# Antibody mutations against a Streptomyces peptidase inhibitor

The target is a small peptidase inhibitor from Streptomyces. The site combines beta strands, which expose aliphatic and aromatic side chains, with surrounding loops rich in glycine, serine and proline.

Target sequence: MSVAGAGNASATDTPHCPSGYFCAFEHMNFTGNVYLAAGSDASWPERINRKDSSWANAGITGPGIPAWVKVYPLNFQLGASTICLAPGREVSYLSYANDGGRSHGWYHGC

The starting binder, an antibody Fv: VH: QVQLVQSGAEVKKPGASVKVSCKAFGYTFTNSQIHWVRQAPGQGLEWVGWIVPYYGQTRYAQKFQGRVTMTRDTSISTAYMELSRLRSDDTAVYYCARVPPGSRNYFDSWGQGTMVTVSS VL: DIQMTQSPSSVSASVGDRVTIACQASQYINDDLNWYQQRPGKAPQLLIYAASYLHSGVPSRFSGSGSGTDFTLTINSLQPEDFATYYCQQGINYPLTFGGGTKLEIK

Predicted starting complex, target first:
């Protein structure tokens, strides 16, 4: 979440993902089983591997912290990423990324 | 200031179980993963697994699958690791460590360690 | 699993020296490589994350570099308190794995 105007506060939580995590959801619109991760994961567990339909990045920002998340269609962050989320961003559905995630990583940007 | 404080040393016989605690201070306990890493005497570091305190989700290294259980009590900001069917090569210092919120798998804070000795 | 290989396994050096420690991953890990210092009888402490980012409070004489599979930790102007064992660790894939350690002895 971001706040426009003077006295900006940088919040990393989202309405659907607890602060400090990346969330991948089994169903669109942030429903179904949820997978939470604070770090990268090169091989998603079976309950979310290729079953992800919505995504949220509640990562914490700071100097030198790689707070952007990319989701990949192959293990080991291989292939072109299908989702790249800045901190505070959510995606309720994206047809070409739907049910395609196998790994994710944390980066300094998209 | 982030601090992780672990329970005291344990001496166990083969076949027994041990449960080590890790109490967190100085941050929102539910916002960071807790990992467990062990170090046999005079040896390097070996990852055991992690827990997400928010929902209690866990992931274990395959060699410990079926023998390790990680839990937490969020009301007292405490994580636990229980290792069952102990054998002599489980003798090690067991550390809890924090992966900071929203970042890669690096450990920015470590507990002081808990020595677990397994001997007949 | 990703095997992490450190070299040398030990090194003796004098105060003021420059020391370089190498770490090699068995697979590509991008820059997801972290360094720790462990003093005798103590828990490890983070020095560097993401190959080259210095953790808060770590003296600037420590630096890290590398990408892909080959990484280095450099200590400039070695101090007496730098006597310790140093470990690298990859953070890209579970199980997370550590190098075998480099013991730094100060003469």
């Amino acid at each position: 979440m971001s706040v426009a105007g003077a006295g900006n506060a940088s919040a990393t939580d989202t309405p659907h993902c607890p602060s400090g995590y990346f969330c991948a959801f089994e169903h669109m619109n942030f429903t179904g089983n949820v997978y939470l991760a604070a770090g990268s994961d090169a091989s998603w567990p079976e309950r979310i591997n290729r079953k992800d339909s919505s995504w949220a990045n509640a990562g914490i920002t700071g100097p030198g912290i790689p707070a952007w998340v990319k989701v990949y269609p192959l293990n080991f962050q291989l292939g072109a990423s299908t989702i790249c989320l800045a901190p505070g961003r959510e995606v309720s559905y994206l047809s070409y990324a739907n049910d395609g995630g196998r790994s994710h990583g944390w980066y300094h940007g998209c | 200031q982030v601090q992780l404080v672990q329970s005291g040393a344990e001496v166990k016989k083969p076949g027994a179980s041990v449960k080590v605690s890790c109490k967190a201070f100085g941050y929102t306990f539910t916002n960071s993963q807790i990992h467990w890493v062990r170090q046999a005497p005079g040896q390097g570091l070996e990852w055991v697994g992690w827990i997400v305190p928010y929902y209690g989700q866990t992931r274990y290294a395959q060699k410990f699958q079926g023998r390790v259980t990680m839990t937490r009590d969020t009301s007292i900001s405490t994580a636990y690791m229980e290792l069952s069917r102990l054998r002599s090569d489980d003798t090690a210092v067991y550390y809890c460590a924090r992966v900071p919120p929203g970042s890669r798998n690096y450990f920015d804070s470590w507990g002081q360690g808990t020595m677990v000795t397994v001997s007949s | 699993d990703i095997q992490m290989t450190q070299s040398p396994s030990s090194v003796s050096a004098s105060v003021g020296d420059r020391v370089t420690i190498a770490c090699q991953a068995s697979q590509y890990i991008n820059d997801d490589l972290n360094w720790y210092q462990q003093r005798p009888g103590k828990a490890p402490q983070l020095l560097i994350y993401a190959a080259s980012y210095l953790h808060s409070g770590v003296p600037s004489r420590f630096s890290g570099s590398g990408s892909g599979t080959d990484f280095t930790l450099t200590i400039n102007s070695l101090q007496p308190e730098d006597f310790a064992t140093y470990y690298c660790q990859q953070g890209i894939n579970y199980p997370l794995t550590f190098g075998g350690g480099t013991k730094l002895e100060i003469k």

Numbering runs sequentially along each chain, without an antibody numbering scheme. Binder residues are marked VH or VL, and unmarked residues belong to the target. Every structure and binding outcome here is predicted, and none is measured.

At the start, CDR-H1 lies by S19 and Y21, and CDR-H2 covers Y21, V34 and L36 and extends to D41. CDR-H3 reaches among G20, A38, I60 and W106, while CDR-L3 meets D41, A42 and F76. Each trial modifies the running best and is compared with it.

Trial 1. With VH R59->A in place, predicted binding falls sharply. This CDR-H2 arginine forms a salt bridge with D41 and a hydrogen bond to the backbone of S43. Alanine can do neither, and the variant has no reliable modelled placement on the target, which suggests that the arginine is an anchor. The starting design remains the running best.

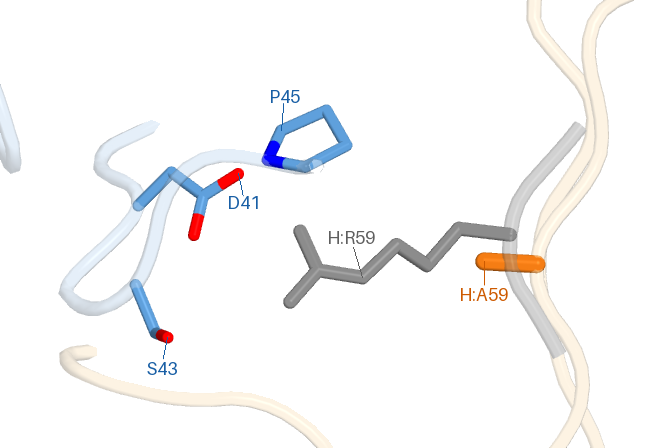
VH R59->A beside D41, S43 and P45, with the old side chain in gray, the new one in orange and target residues in blue. In every panel, a dashed line is a polar contact in that particular model; the text goes by what most predictions agree on, which may be fewer bonds.

Trial 2. The mutation is VH R104->P, and the binder is now predicted to bind far less readily. In CDR-H3, the arginine rests against P66 and W106 and hydrogen-bonds to the W106 backbone. The variant yields no trustworthy complex. Proline removes the long side chain and restricts the loop's backbone, and either could be responsible. The arginine stays.

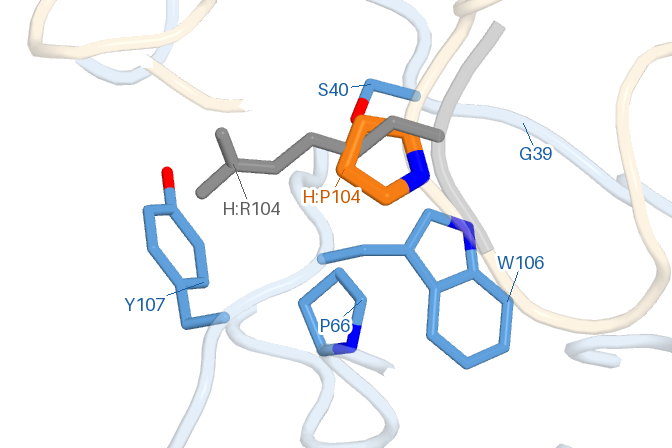
VH R104->P near target residues P66, W106 and Y107.

Trial 3. Our model estimates that VH N31->L greatly diminishes binding. The asparagine, in CDR-H1, lies against S19, while the leucine variant cannot be placed with confidence. Leucine is similar in size but has no polar groups, so it may be a poor neighbour for this serine-bearing loop. The mutation is dropped.

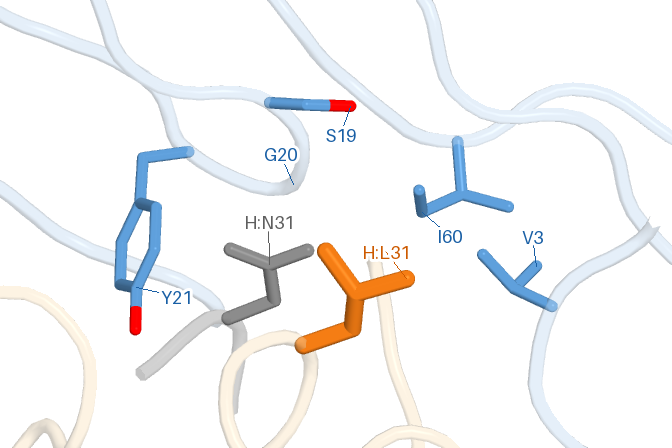
VH N31->L near target residues S19, G20 and Y21.

Trial 4. With VH G102->N in place, predicted binding rises. The CDR-H3 glycine makes a backbone hydrogen bond with G20. Asparagine instead pairs its backbone with that of A38, nestles against G59, I60 and W106, and hydrogen-bonds to the I60 backbone. Elsewhere, VL N93 gains a bond to S43, VH S103 loses its bond with G39, and VH R104 loses its P66 contact and W106 hydrogen bond. Filling this space with a small polar side chain apparently outweighs the losses, and the variant becomes the running best.

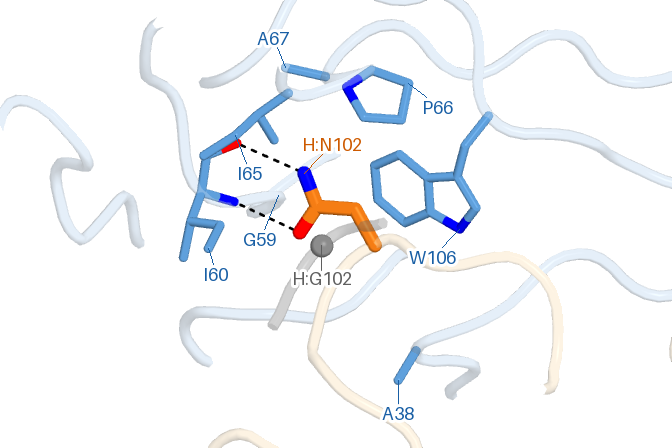
VH G102->N among target residues A38, G59, I60 and W106.

Trial 5. After VH N105->T, the binder is expected to bind much less readily. This CDR-H3 asparagine hydrogen-bonds to the backbone of S40. Threonine is also polar, but it is shorter and branches near the backbone, so it may not reach the same partner. There is no dependable structure to check that against. The asparagine is kept.

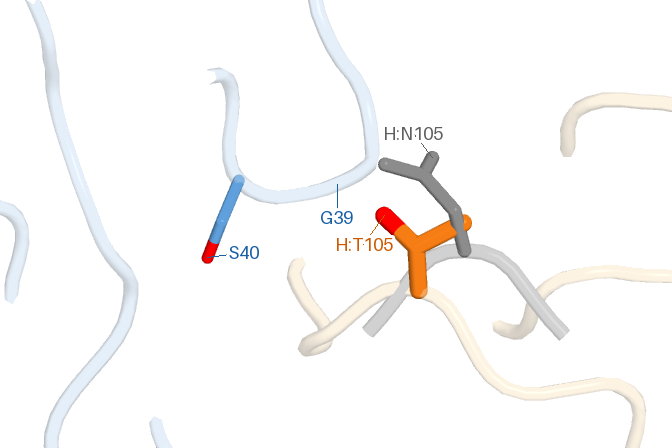
VH N105->T beside target residues G39 and S40.

Trial 6. Our model estimates that VL Y94->R diminishes binding. The CDR-L3 tyrosine lies against D41, and arginine turns that contact into a salt bridge. However, VH R59 loses its own bridge to D41 and its bond to S43, and VL I2 leaves F76. The arginines seem to compete for the same carboxylate, so the new charge pair displaces an established one. Tyrosine is retained.

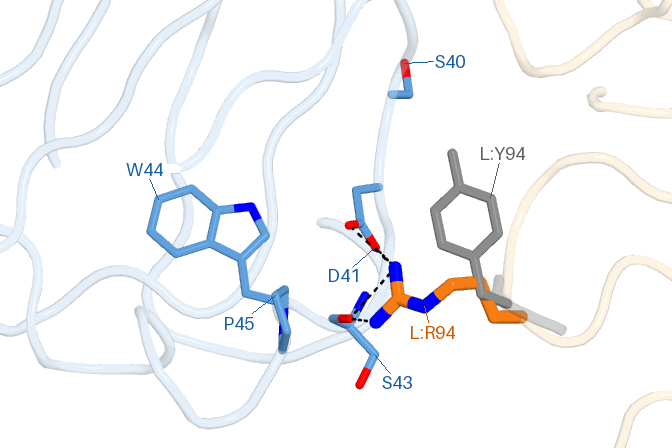
VL Y94->R near target residues S40, D41 and S43.

Trial 7. With VH V52->F in place, computed binding falls steeply. The CDR-H2 valine sits against Y21 and L36 on the target's strands. Phenylalanine keeps the hydrophobic character but is probably too large for the gap, and no convincing bound arrangement emerges. The running best is unchanged.

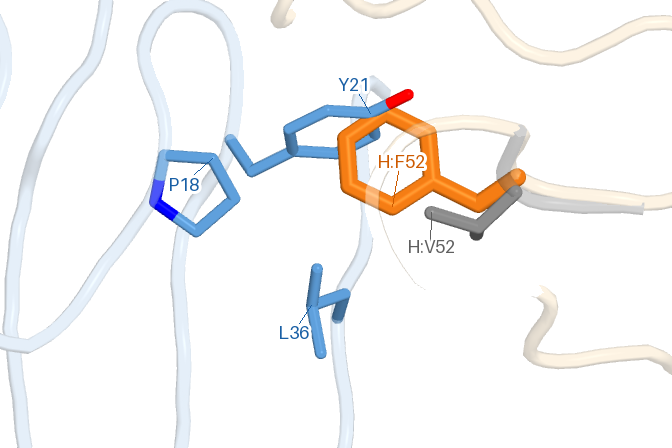
VH V52->F laid onto the earlier design's pose, with target residues P18, Y21 and L36.

Trial 8. VH P53->I and VH R59->G come together, and the binder is predicted to bind far less readily. The proline only grazes Y21, whereas the arginine engages D41, S43 and P45. The variant's position on the target is uncertain. Losing the arginine could be enough, given trial 1, but the effects of these CDR-H2 mutations cannot be separated here. Neither is kept.

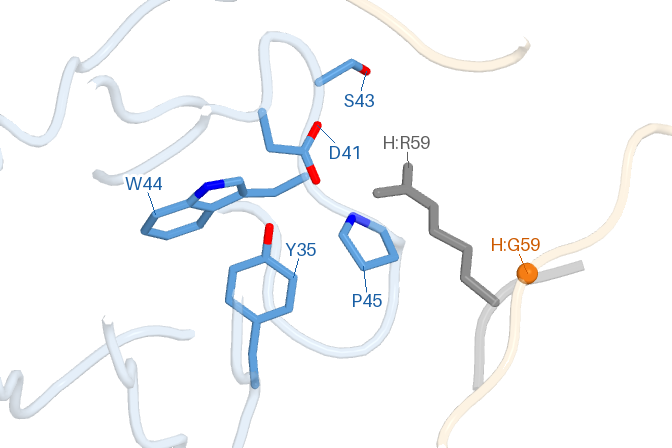
VH R59->G near target residues D41, S43 and P45.

Trial 9. Our model estimates that VL I92->V with VL Y94->F boosts binding. Both trim CDR-L3, by a methyl and a hydroxyl respectively, without changing partners. VL V92 keeps the backbone bond with A42 and the contact with F76, and VL F94 still lies against D41. Farther off, VH Q33 gains a hydrogen bond to the A38 backbone, and VH N102 reaches I65 and bonds to the P66 backbone, while VL I2 loses F76 and VL N93 loses its bond to S43. A subtle resettling of the interface may explain the gain, though neither mutation can take the credit alone. Both carry forward.

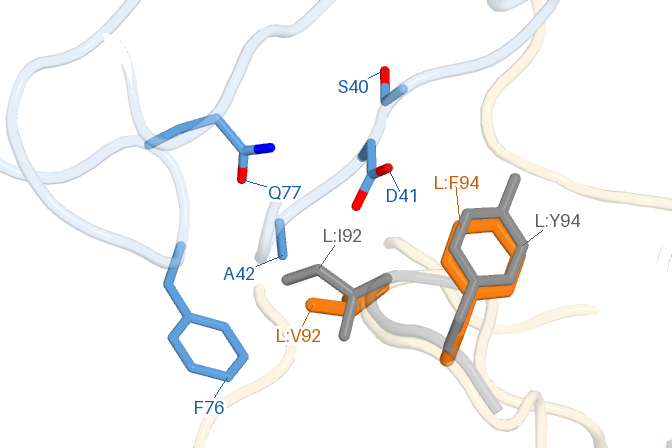
VL I92->V and VL Y94->F with target residues D41, A42 and F76.

Trial 10. With VH Y54->K in place, predicted binding falls. Both side chains touch P18 from CDR-H2, but the lysine variant loses the hydrogen bond from VH Q33 to A38. Aromatic rings stack well against proline, and a flexible, charged chain is probably a poorer substitute. Tyrosine stays.

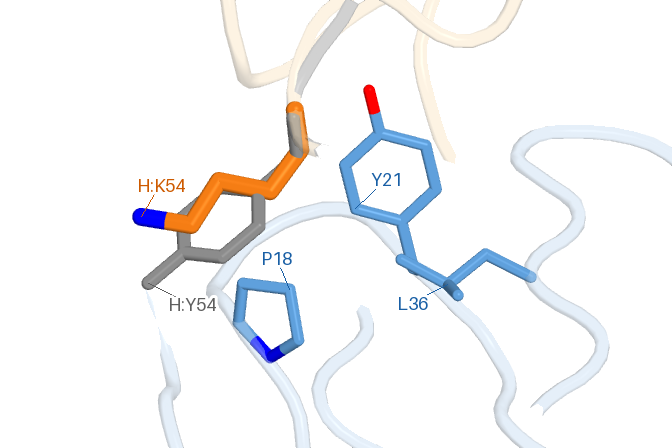
VH Y54->K near target residues P18, Y21 and L36.

Trial 11. The mutations are VH P101->N and VL F94->Y, and the binder is now expected to bind less readily. The CDR-H3 proline rests against G20 and I60. Asparagine keeps the I60 contact and hydrogen-bonds to the G20 backbone, while either ring at VL 94 touches D41. The cost could come from a looser loop, the restored hydroxyl or both, and the contacts do not settle it. The pair is discarded.

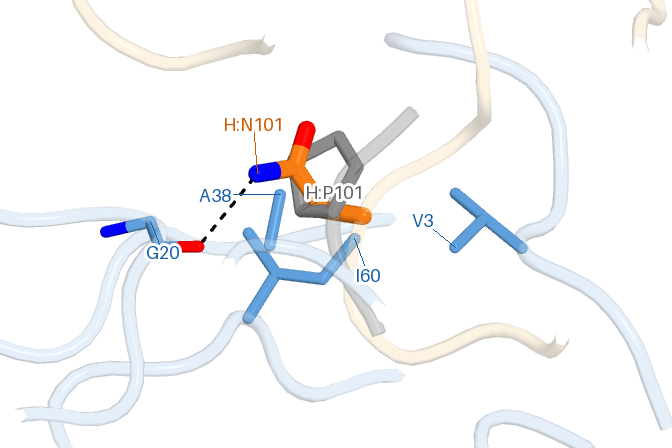
VH P101->N near target residues G20, A38 and I60.

Trial 12. Our model estimates that VL V92->F boosts binding. Valine touches F76 and shares a backbone hydrogen bond with A42. Phenylalanine gives up that bond but presses against both A42 and F76. A broad ring next to the target's own phenylalanine plausibly more than repays the loss. This is the new running best.

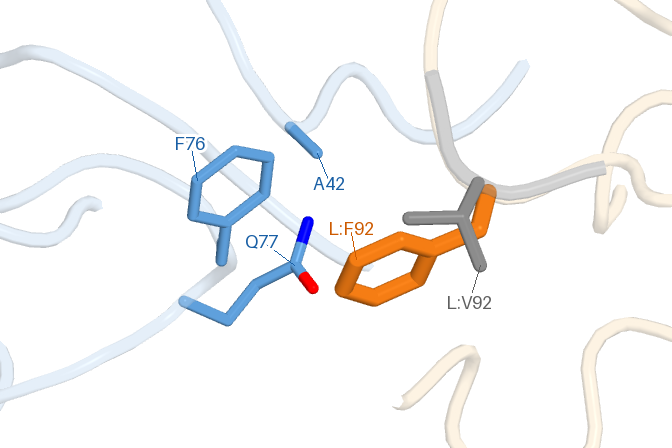
VL V92->F with target residues A42, F76 and Q77.

Trial 13. With VL F92->I in place, modelled binding falls. Returning to the starting residue restores the backbone bond with A42 and keeps a contact with F76, but sacrifices the ring's packing against A42. As in trial 12, aromatic surface appears to be worth more here than the hydrogen bond. Phenylalanine remains.

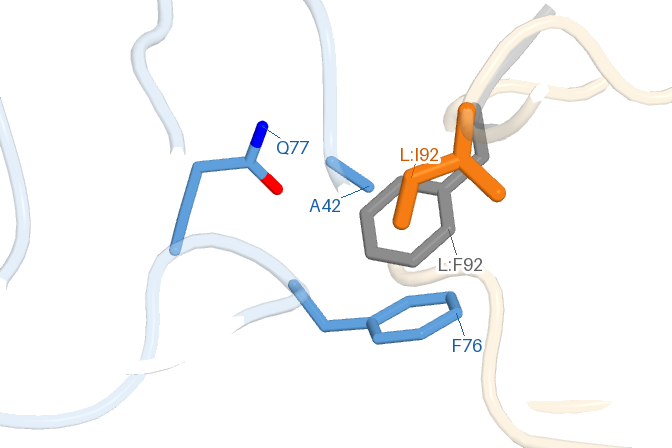
VL F92->I with target residues A42, F76 and Q77.

Trial 14. After VH N31->H and VH S32->R, the binder is predicted to bind more readily. Histidine keeps the asparagine's contact with S19, adds P18 and hydrogen-bonds to D13. VH 32 bonds to Y21 through its backbone both before and after, and VH N102 loses its packing against I60. Unlike the leucine of trial 3, histidine offers polar atoms as well as surface. That makes it a plausible contributor, but it is not tested apart from the arginine. Both join the running best.

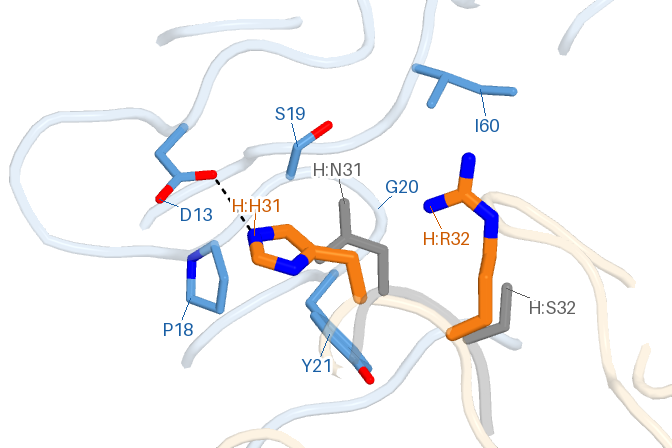
VH N31->H and VH S32->R near target residues D13, P18, S19 and Y21.

Trial 15. Our model estimates that VH P53->L diminishes binding. Either residue only brushes Y21, so direct contact explains little. In the variant, VH H31 loses touch with P18, which suggests that the proline helps hold CDR-H2 and its neighbouring loop in shape. Proline is kept.

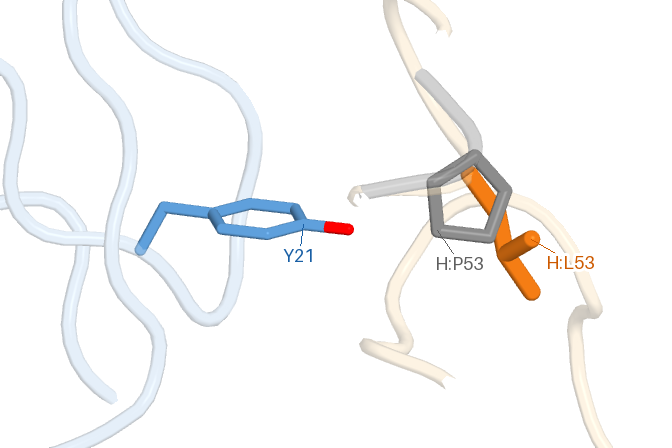
VH P53->L beside target residue Y21.

Trial 16. With VH V52->W in place, predicted binding drops sharply. Valine fits against Y21 and L36, whereas the tryptophan variant has no credible modelled complex. Together with trial 7, this points to a space too tight for an aromatic side chain. Valine stays.

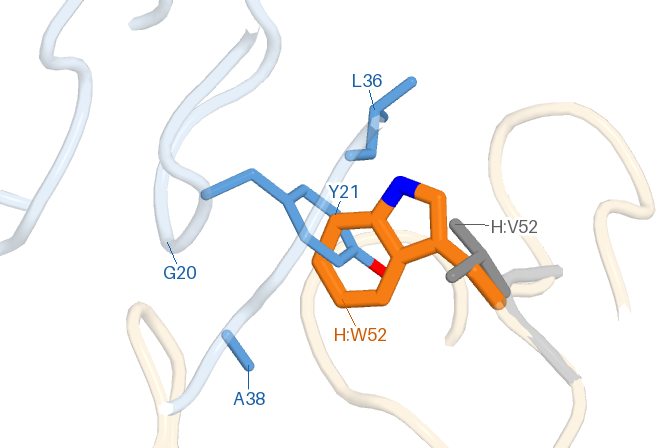
VH V52->W laid onto the earlier design's pose, with target residues G20, Y21, L36 and A38.

The overall best is the design from trial 14, which is predicted to bind far better than the start. It carries VH N31->H, VH S32->R, VH G102->N, VL I92->F and VL Y94->F.

Final sequence: VH: QVQLVQSGAEVKKPGASVKVSCKAFGYTFTHRQIHWVRQAPGQGLEWVGWIVPYYGQTRYAQKFQGRVTMTRDTSISTAYMELSRLRSDDTAVYYCARVPPNSRNYFDSWGQGTMVTVSS VL: DIQMTQSPSSVSASVGDRVTIACQASQYINDDLNWYQQRPGKAPQLLIYAASYLHSGVPSRFSGSGSGTDFTLTINSLQPEDFATYYCQQGFNFPLTFGGGTKLEIK

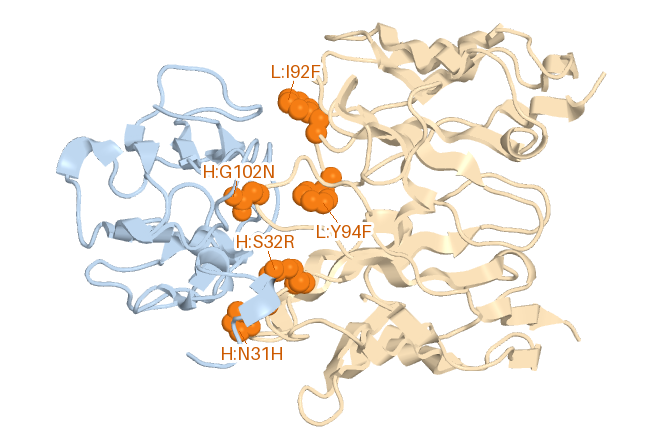
The final complex, with the target in pale blue, the binder in pale orange and side chains that differ from the start as orange spheres.

What does this target want from a binder? Along the stretch from A38 to S43, the predictions favor precisely placed polar groups: arginine at VH 59 for D41 and S43, and asparagine at VH 105 for the S40 backbone. They also favor asparagine over glycine at VH 102, where it reaches the backbones of I60 and P66. In CDR-H1, they prefer histidine at VH 31, facing D13, P18 and S19, in combination with arginine at VH 32.

For packing, the preferred size depends on the position. The predictions favor a compact valine at VH 52 against Y21 and L36, but aromatic rings at VH 54 against P18 and at VL 92 against A42 and F76. An uncharged ring suits VL 94, beside D41.

They argue against removing VH R59, adding a rival positive charge at VL 94, crowding VH 52, or placing leucine at VH 31 or proline at VH 104. They support keeping proline at VH 53 and, less certainly, at VH 101. An added hydrogen bond or salt bridge does not guarantee better predicted binding, so each needs weighing against the packing, loop shape and existing bonds it may disturb.